Substitutions in a nanobody against the flagellar protein FliT

The target was the flagellar protein FliT from Planctomycetota, or possibly one domain of it.

Target sequence: MQNNTTEVLTDEDARQMTAYLEDLMSRQIQKLQQYDLDAAMRIAEESQSLSEKITQASILSRPGFEEQRDRIQGLYKELCLTIASQRHEVSDKLGQIRTGLRTLGTYAGK

Starting nanobody sequence: QVQLQESGGGLVQAGGSLRLSCAASGNISSFKVMGWYRQAPGKEREFVAAIYSPGVTIYADSVKGRFTISRDNAKNTVYLQMNSLKPEDTAVYYCASDFGDYWGQGTQVTVSS

Here is the predicted structure of the unmutated complex.
Amino acid sequence: MQNNTTEVLTDEDARQMTAYLEDLMSRQIQKLQQYDLDAAMRIAEESQSLSEKITQASILSRPGFEEQRDRIQGLYKELCLTIASQRHEVSDKLGQIRTGLRTLGTYAGK
Amino acid sequence: QVQLQESGGGLVQAGGSLRLSCAASGNISSFKVMGWYRQAPGKEREFVAAIYSPGVTIYADSVKGRFTISRDNAKNTVYLQMNSLKPEDTAVYYCASDFGDYWGQGTQVTVSS
Repeated sequence: MQNNTTEVLTDEDARQMTAYLEDLMSRQIQKLQQYDLDAAMRIAEESQSLSEKITQASILSRPGFEEQRDRIQGLYKELCLTIASQRHEVSDKLGQIRTGLRTLGTYAGK
Repeated sequence: QVQLQESGGGLVQAGGSLRLSCAASGNISSFKVMGWYRQAPGKEREFVAAIYSPGVTIYADSVKGRFTISRDNAKNTVYLQMNSLKPEDTAVYYCASDFGDYWGQGTQVTVSS
């Protein structure tokens, strides 16, 4: 009986794949911090697909991959916090602009 | 100095097939990931497929089972085999390397109903 070797990566190749995911998530965070939402969303599609592949191959549950798993979980947490912080900041600034200009709306509305 | 050049686009009927090629040149000693992205008129550029240096491939859900990415390292060329094409696949297709650090000029794919 032969195993399907095309779906099983060596530990060295698996470490490369976790490193690619870490790099991709770090780039996603960087693009969000730069307010480059087009790039961030494009990276999000790729990072989601890569994450699904890594999960399907059970790479992060392998013995000896605890540090890689912890780092990736930390990057995911940082990504979520970055997204939440930027939505709040943008909403606050839009609110301040609207409030500062509301008098113009009452004069021009006639 | 990296240059990526796409080719193989064109007009095809729904259900048909096309094979896109992306030739890489210049300082290419470290292309670790190559990918395909596409942009339809009025839409954002979206991920299609990528191939990583260990030979691992990933695909957007919208193209899984229909598209296949492959690499010929001797020719420094990445291919996208597109089968069972749909009108929704109509877009400019871009080759990219290293998570979008380098882009080609794009090749038009038009799928008629």

The site was mostly helical. Nonpolar and aromatic target residues, including Leu9, Met17, Tyr20 and Leu50, lay among charged ones such as Arg27, Arg42, Glu46 and Lys53. Residues are numbered sequentially along each chain, without an antibody numbering scheme.

All structures and outcomes here reflect how a predictive model saw the interface, and none came from an experiment. Each design was made from the best design so far and compared with it. Every substitution was in the nanobody.

1. The first design combined S53Y and P54R in CDR2 with F99W in CDR3. Ser53 had hydrogen-bonded to the target's Tyr20, Pro54 had rested against Asp13, Gln16, Met17 and Tyr20, and Phe99 had contacted Tyr20, Asp23, Leu24, Arg27 and Glu46. Predicted affinity decreased. The new Tyr53 only grazed Tyr20, Arg54 no longer packed on Asp13 or Met17, and Trp99 left Tyr20 while hydrogen-bonding to Glu46. The nanobody's Tyr52 also lost Met17 and Leu50. Poorer nonpolar packing may have been responsible, though no single substitution could be blamed.

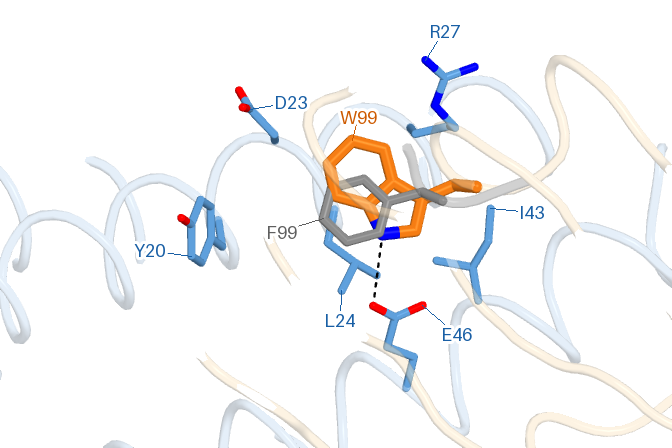
F99W, with the old side chain in gray, the new one in orange and target residues, including Tyr20, Arg27 and Glu46, in blue. In every panel, a dashed line is a polar contact in that particular model; the text goes by what most predictions agree on, which may be fewer bonds.

2. D101F replaced a CDR3 aspartate that formed a salt bridge with the target's Arg27. Predicted binding was much weaker, and the model could not place the nanobody with confidence. Phenylalanine cannot balance an arginine's charge, so the missing ion pair was a likely cause.

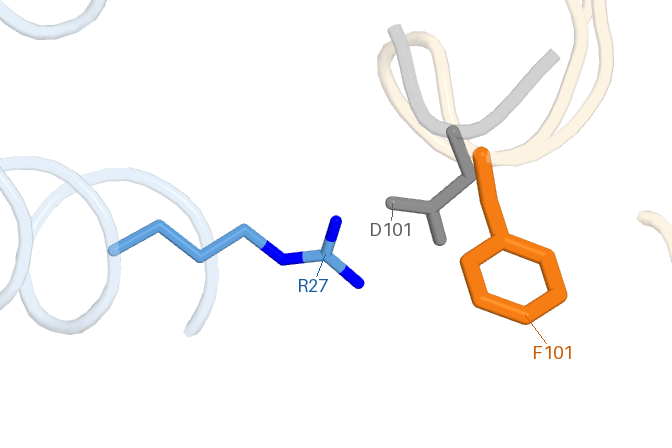
D101F beside the target's Arg27.

3. Y52S shortened a CDR2 residue that lay against the target's Met17, Tyr20 and Leu50 and hydrogen-bonded to its Glu46. The design was far less likely to bind, by the model, and gave no reliable complex. Serine was probably too small and polar to cover this hydrophobic patch.

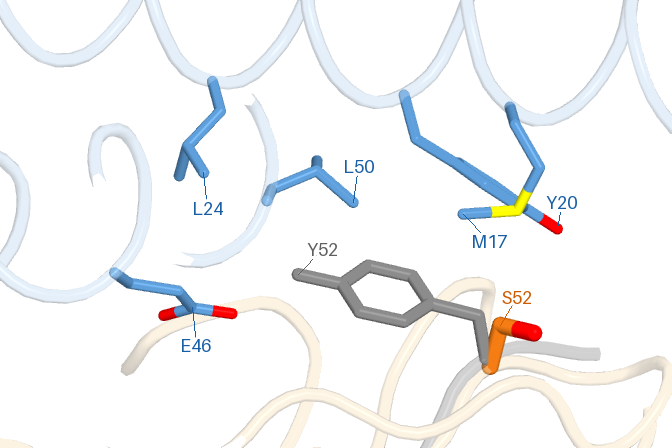
Y52S laid onto the earlier design's pose, with the target's Met17, Tyr20, Glu46 and Leu50.

4. S53W put tryptophan in place of the serine that hydrogen-bonded to the target's Tyr20. It was predicted to be severely damaging, leaving the binding mode uncertain. A broad, rigid ring may have been hard to fit beside the target helix, in addition to removing the serine hydroxyl.

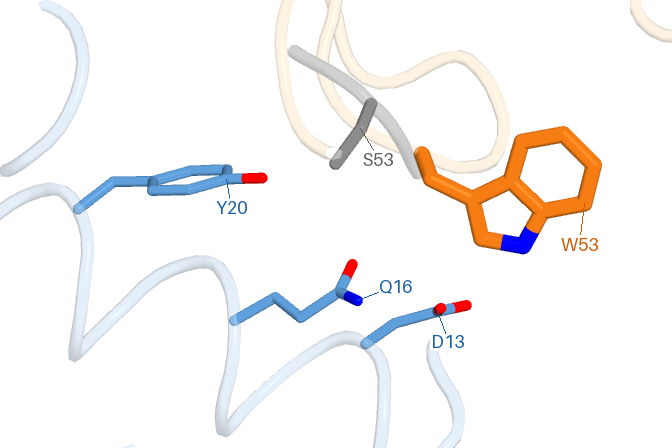
S53W near the target's Asp13, Gln16 and Tyr20.

5. In CDR1, K32I exchanged a lysine that leaned on the target's Tyr20 for isoleucine. Predicted affinity decreased sharply, and no dependable arrangement emerged. Isoleucine branches close to the backbone and may have been unable to follow the path of the flexible lysine chain.

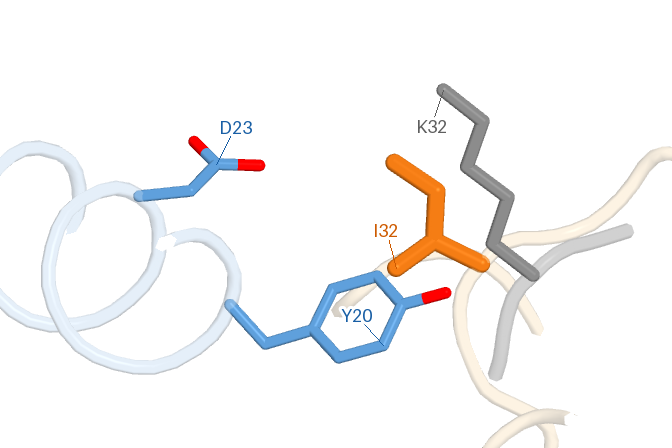
K32I laid onto the earlier design's pose, with the target's Tyr20 and Asp23.

6. Y52F, V56I and I58M altered CDR2 together. Tyr52 had contacted the target's Met17, Tyr20, Leu50 and Glu46; Val56 had touched Leu9, Met17 and Lys53; and Ile58 had touched Ser49, Leu50 and Lys53. The combination was predicted to impair binding greatly, with no trustworthy structure to inspect. Each substitution was chemically conservative, but reshaping three neighbors at once may have spoiled a close fit.

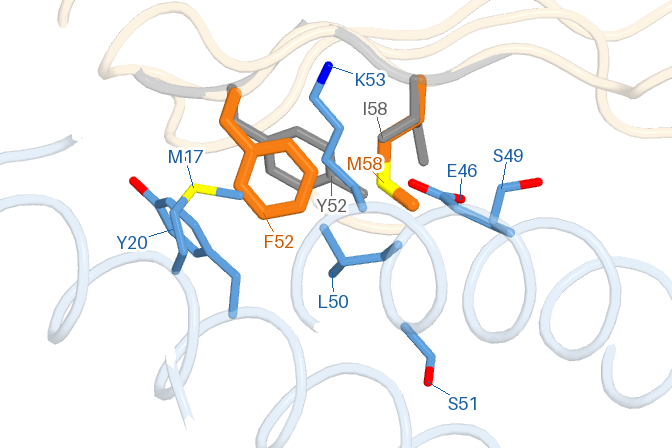
I58M and Y52F laid onto the earlier design's pose, with the target's Met17, Tyr20, Ser49, Leu50 and Lys53.

7. The next design joined K32L, Y52F and P54F. All three original residues had touched the target's Tyr20, with Tyr52 also reaching Met17, Leu50 and Glu46, and Pro54 reaching Asp13, Gln16 and Met17. Predicted affinity increased, and this became the best design so far. Leu32 settled against Gln16, Phe52 kept the hydrophobic contacts without the bond to Glu46, and Phe54 left Tyr20 but extended to Leu9. New backbone hydrogen bonds linked the nanobody's Thr57 to the target's Lys53, and its Phe99 to Tyr20, while Ser53 lost its hydrogen bond. Better nonpolar coverage may have helped, but the credit belonged to the set as a whole.

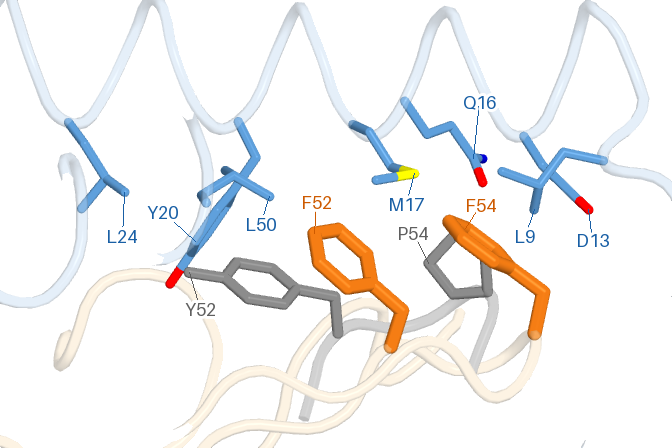
Y52F and P54F among the target's Leu9, Gln16, Met17, Tyr20 and Leu50.

8. F52S removed the ring that now covered the target's Met17, Tyr20 and Leu50. Predicted binding was far weaker, and the model settled on no convincing complex. As in design 3, serine probably left the patch unfilled.

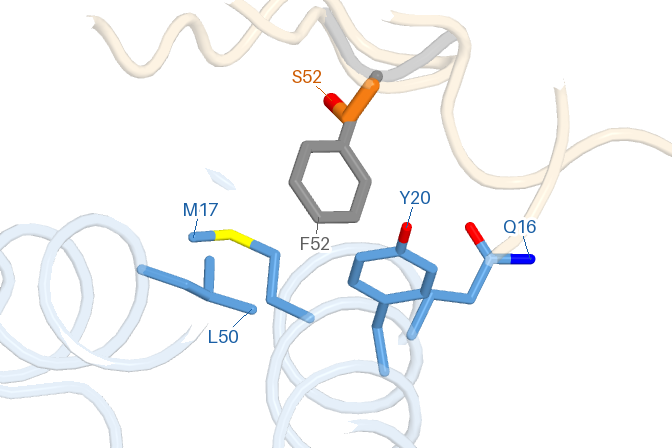
F52S laid onto the earlier design's pose, with the target's Met17, Tyr20 and Leu50.

9. F52M placed a flexible, nonpolar side chain where Phe52 met the same three target residues. This was predicted to be strongly damaging. Met52 retained Met17 and Tyr20 but missed Leu50, and the nanobody's Phe99 lost its backbone bond to Tyr20. Hydrophobicity alone seemed insufficient, suggesting that a flat ring was needed to span the patch.

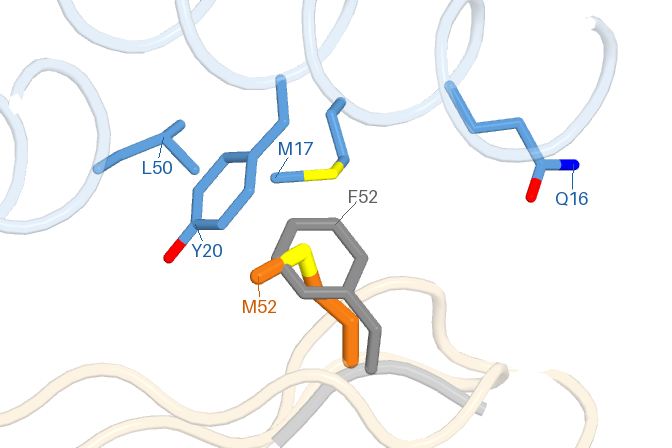
F52M facing the target's Met17, Tyr20 and Leu50.

10. I58E introduced a negative charge where CDR2 packed on the target's Ser49, Leu50 and Lys53. By the model, the design was much less likely to bind, and its placement was uncertain. Although glutamate can pair with lysine, burying a carboxylate beside Leu50 probably cost more than such a pair could return.

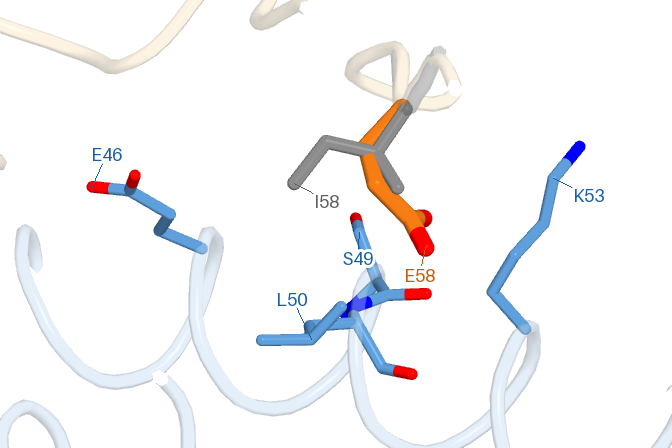
I58E laid onto the earlier design's pose, with the target's Glu46, Ser49, Leu50 and Lys53.

11. V56Y enlarged a residue tucked against the target's Met17 and Lys53. Predicted affinity decreased steeply. Tyr56 kept both contacts and added Leu9, but the nanobody's Thr57 and Ile58 lost their hold on Lys53, and Phe99 lost its backbone bond to Tyr20. The ring may have wedged the surfaces apart, so that one local gain came with losses elsewhere.

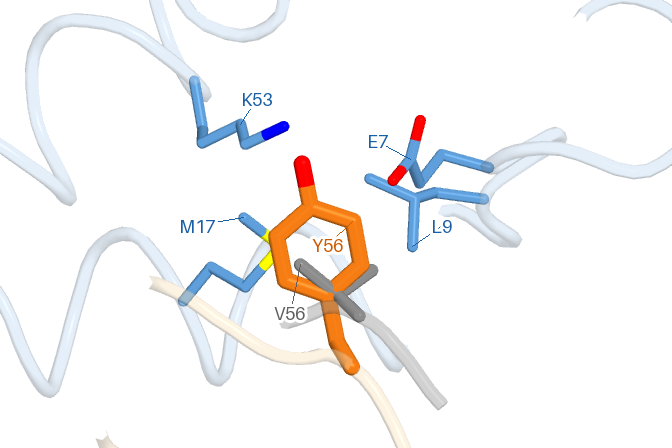
V56Y near the target's Leu9, Met17 and Lys53.

12. S53R replaced a serine that by now had no consistent contact with the target. It was predicted to be advantageous and was carried forward with the three substitutions of design 7. Arg53 only brushed the target's Gln16, and the neighboring Phe54 stopped packing on that residue. These contacts did not explain the gain.

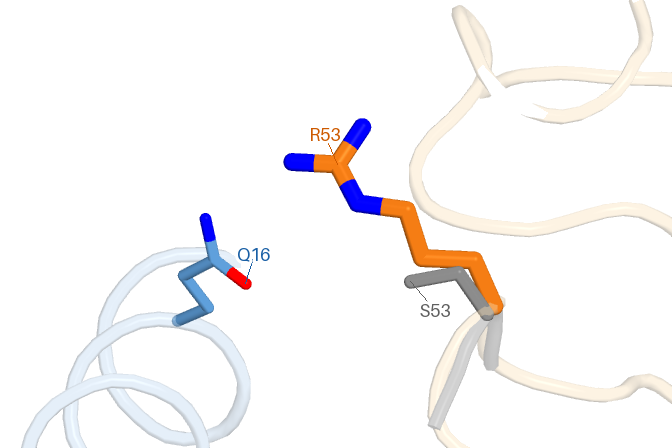
S53R beside the target's Gln16.

13. D98N neutralized a CDR3 aspartate that made only glancing contact with the target's Tyr20. Predicted binding was weaker. Asn98 had no lasting contact, and the backbone bond from the nanobody's Phe99 to Tyr20 disappeared. The aspartate may have helped to position the loop, a role that can matter even with little direct contact.

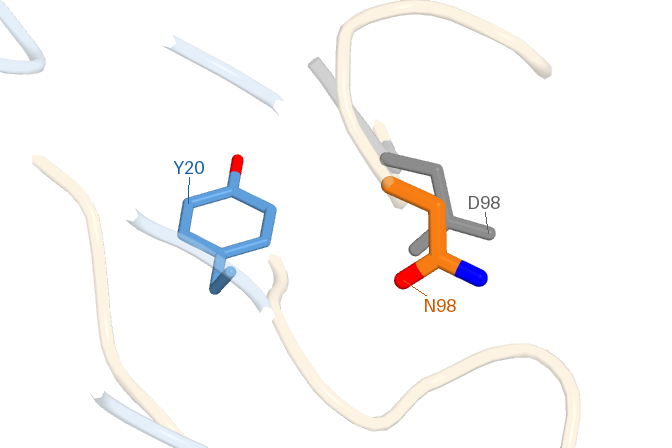
D98N near the target's Tyr20.

14. L32P, F54Y and V56F were made together. Leu32 had packed on the target's Gln16 and Tyr20, Phe54 on Leu9, Asp13 and Met17, and Val56 on Thr6, Leu9, Met17 and Lys53. The design was predicted to impair binding severely and yielded no credible binding mode. A ring at position 56 echoed design 11, but proline could also have distorted CDR1, and the effects could not be separated.

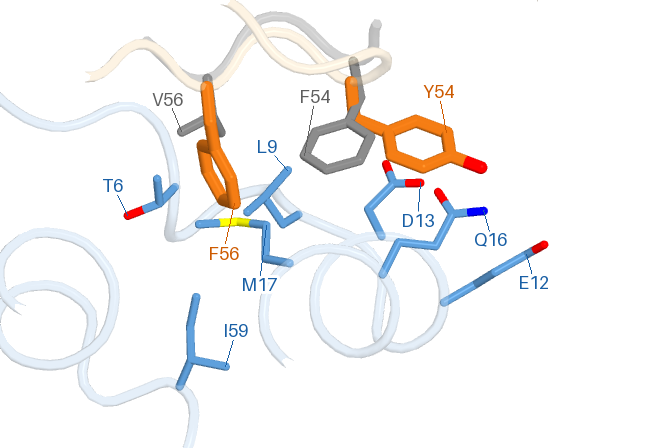
V56F and F54Y laid onto the earlier design's pose, with the target's Thr6, Leu9, Asp13 and Met17.

15. L32E, F52Y and Y59S changed CDR1 and CDR2. Leu32 had lain against the target's Gln16 and Tyr20, Phe52 had covered Met17, Tyr20 and Leu50, and the Tyr59 backbone had hydrogen-bonded to Ser49. Predicted affinity decreased greatly, with no reliably modelled complex. Tyrosine had occupied position 52 at the start, so the charge at 32 or the lost ring at 59 seemed likelier causes, though neither was tested alone.

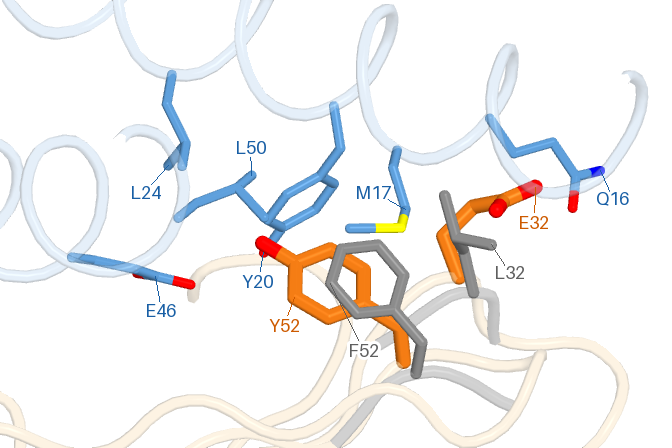
F52Y and L32E laid onto the earlier design's pose, with the target's Gln16, Met17, Tyr20 and Leu50.

16. This design combined A50S and F54I in CDR2 with D98P in CDR3. Ala50 had just reached the target's Glu46, Phe54 had covered Leu9, Asp13 and Met17, and Asp98 had grazed Tyr20. The model rated it far less likely to bind. Ser50 gained a hydrogen bond to the target's Glu46, but Ile54 packed only on Asp13, and Pro98 merely skimmed Tyr20 and Arg27. The backbone bonds from the nanobody's Thr57 and Phe99 also vanished. One new hydrogen bond apparently could not offset these losses.

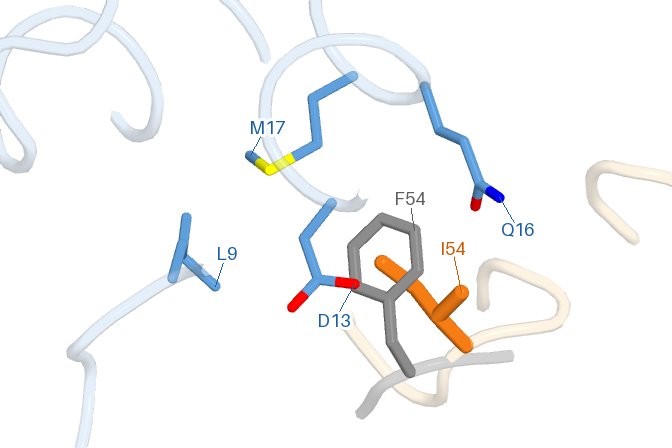
F54I with the target's Leu9, Asp13, Gln16 and Met17.

17. F99W, on its own this time, enlarged a residue that packed on the target's Tyr20, Asp23, Leu24 and Arg27 and bonded to Tyr20 through its backbone. Predicted binding was weaker. Trp99 hydrogen-bonded to Asp23 but gave up Leu24 and the backbone bond. The larger ring may have held CDR3 in a less favorable position.

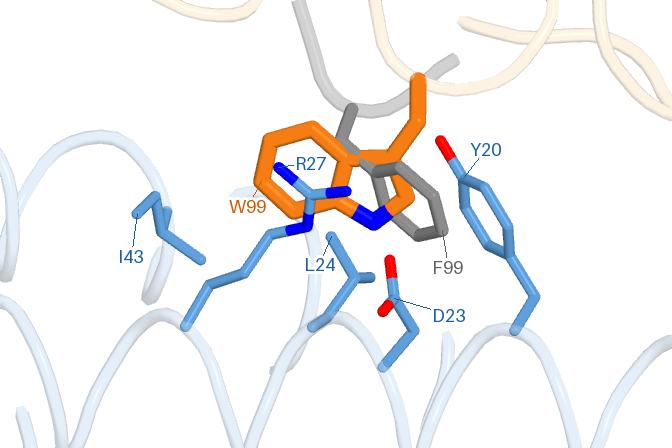
F99W among the target's Tyr20, Asp23, Leu24 and Arg27.

18. F99G removed the side chain that touched those same four target residues. It was predicted to improve binding and was kept. Gly99 made backbone hydrogen bonds to both Tyr20 and Arg27. In addition, the nanobody's Asp98 backbone bonded to Arg27, Trp103 packed on Arg42, and Phe54 regained Gln16. Glycine's small size and flexibility probably let the main chain approach the target, which would also fit the result with tryptophan.

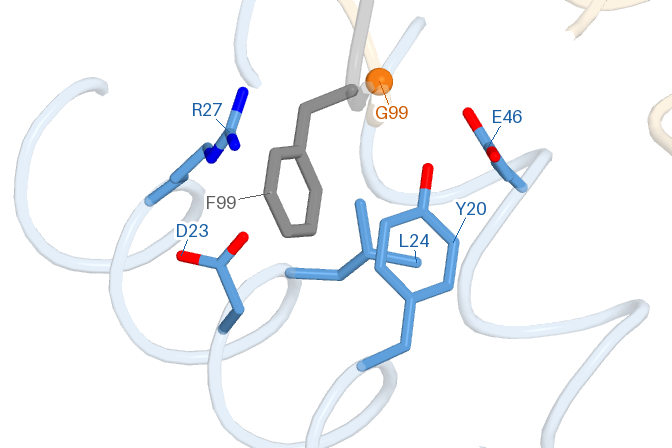
F99G with the target's Tyr20, Asp23, Leu24 and Arg27.

Design 18 was the best overall, carrying K32L, Y52F, S53R, P54F and F99G. Its predicted binding was much stronger than that of the starting nanobody, and its interface was modelled with confidence.

Final nanobody sequence: QVQLQESGGGLVQAGGSLRLSCAASGNISSFLVMGWYRQAPGKEREFVAAIFRFGVTIYADSVKGRFTISRDNAKNTVYLQMNSLKPEDTAVYYCASDGGDYWGQGTQVTVSS

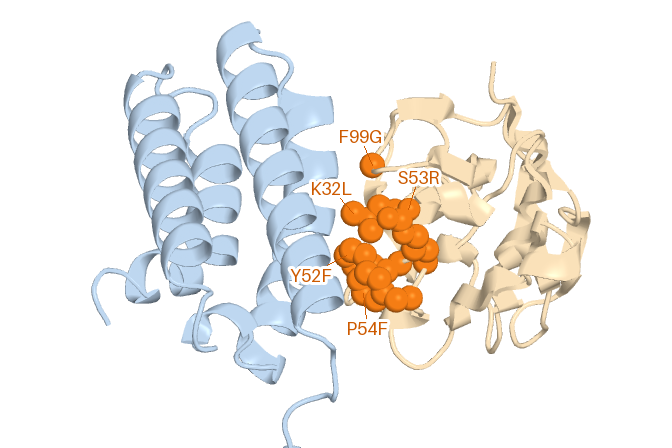
The final complex, with the target in pale blue, the nanobody in pale orange and side chains that differ from the start as orange spheres.

Against this target, the predictions favored a closely fitted, nonpolar CDR2: an aromatic ring at position 52 across the target's Met17, Tyr20 and Leu50, a compact valine at 56, and isoleucine at 58. Leu32 and Phe54 suited the surface around the target's Gln16, although they were introduced only as part of a set. Arginine was favored at 53 for unclear reasons.

In CDR3, the predictions favored glycine at 99 between aspartates at 98 and 101, with backbone bonds and a salt bridge engaging the target's Arg27. The framework, never varied, completed the modelled interface: the nanobody's Tyr37, Arg45, Phe47 and Trp103 met the target's Arg42, Glu45 and Glu46, and its Lys64 paired with Glu52.

The predictions argued against serine or methionine at 52, isoleucine at 32, tryptophan at 53 or 99, a large ring at 56, an acid at 58, and removing the charge at 98 or 101. Overall, they favored side chains that filled the hydrophobic patch while leaving the loop backbones free to hydrogen-bond to the target.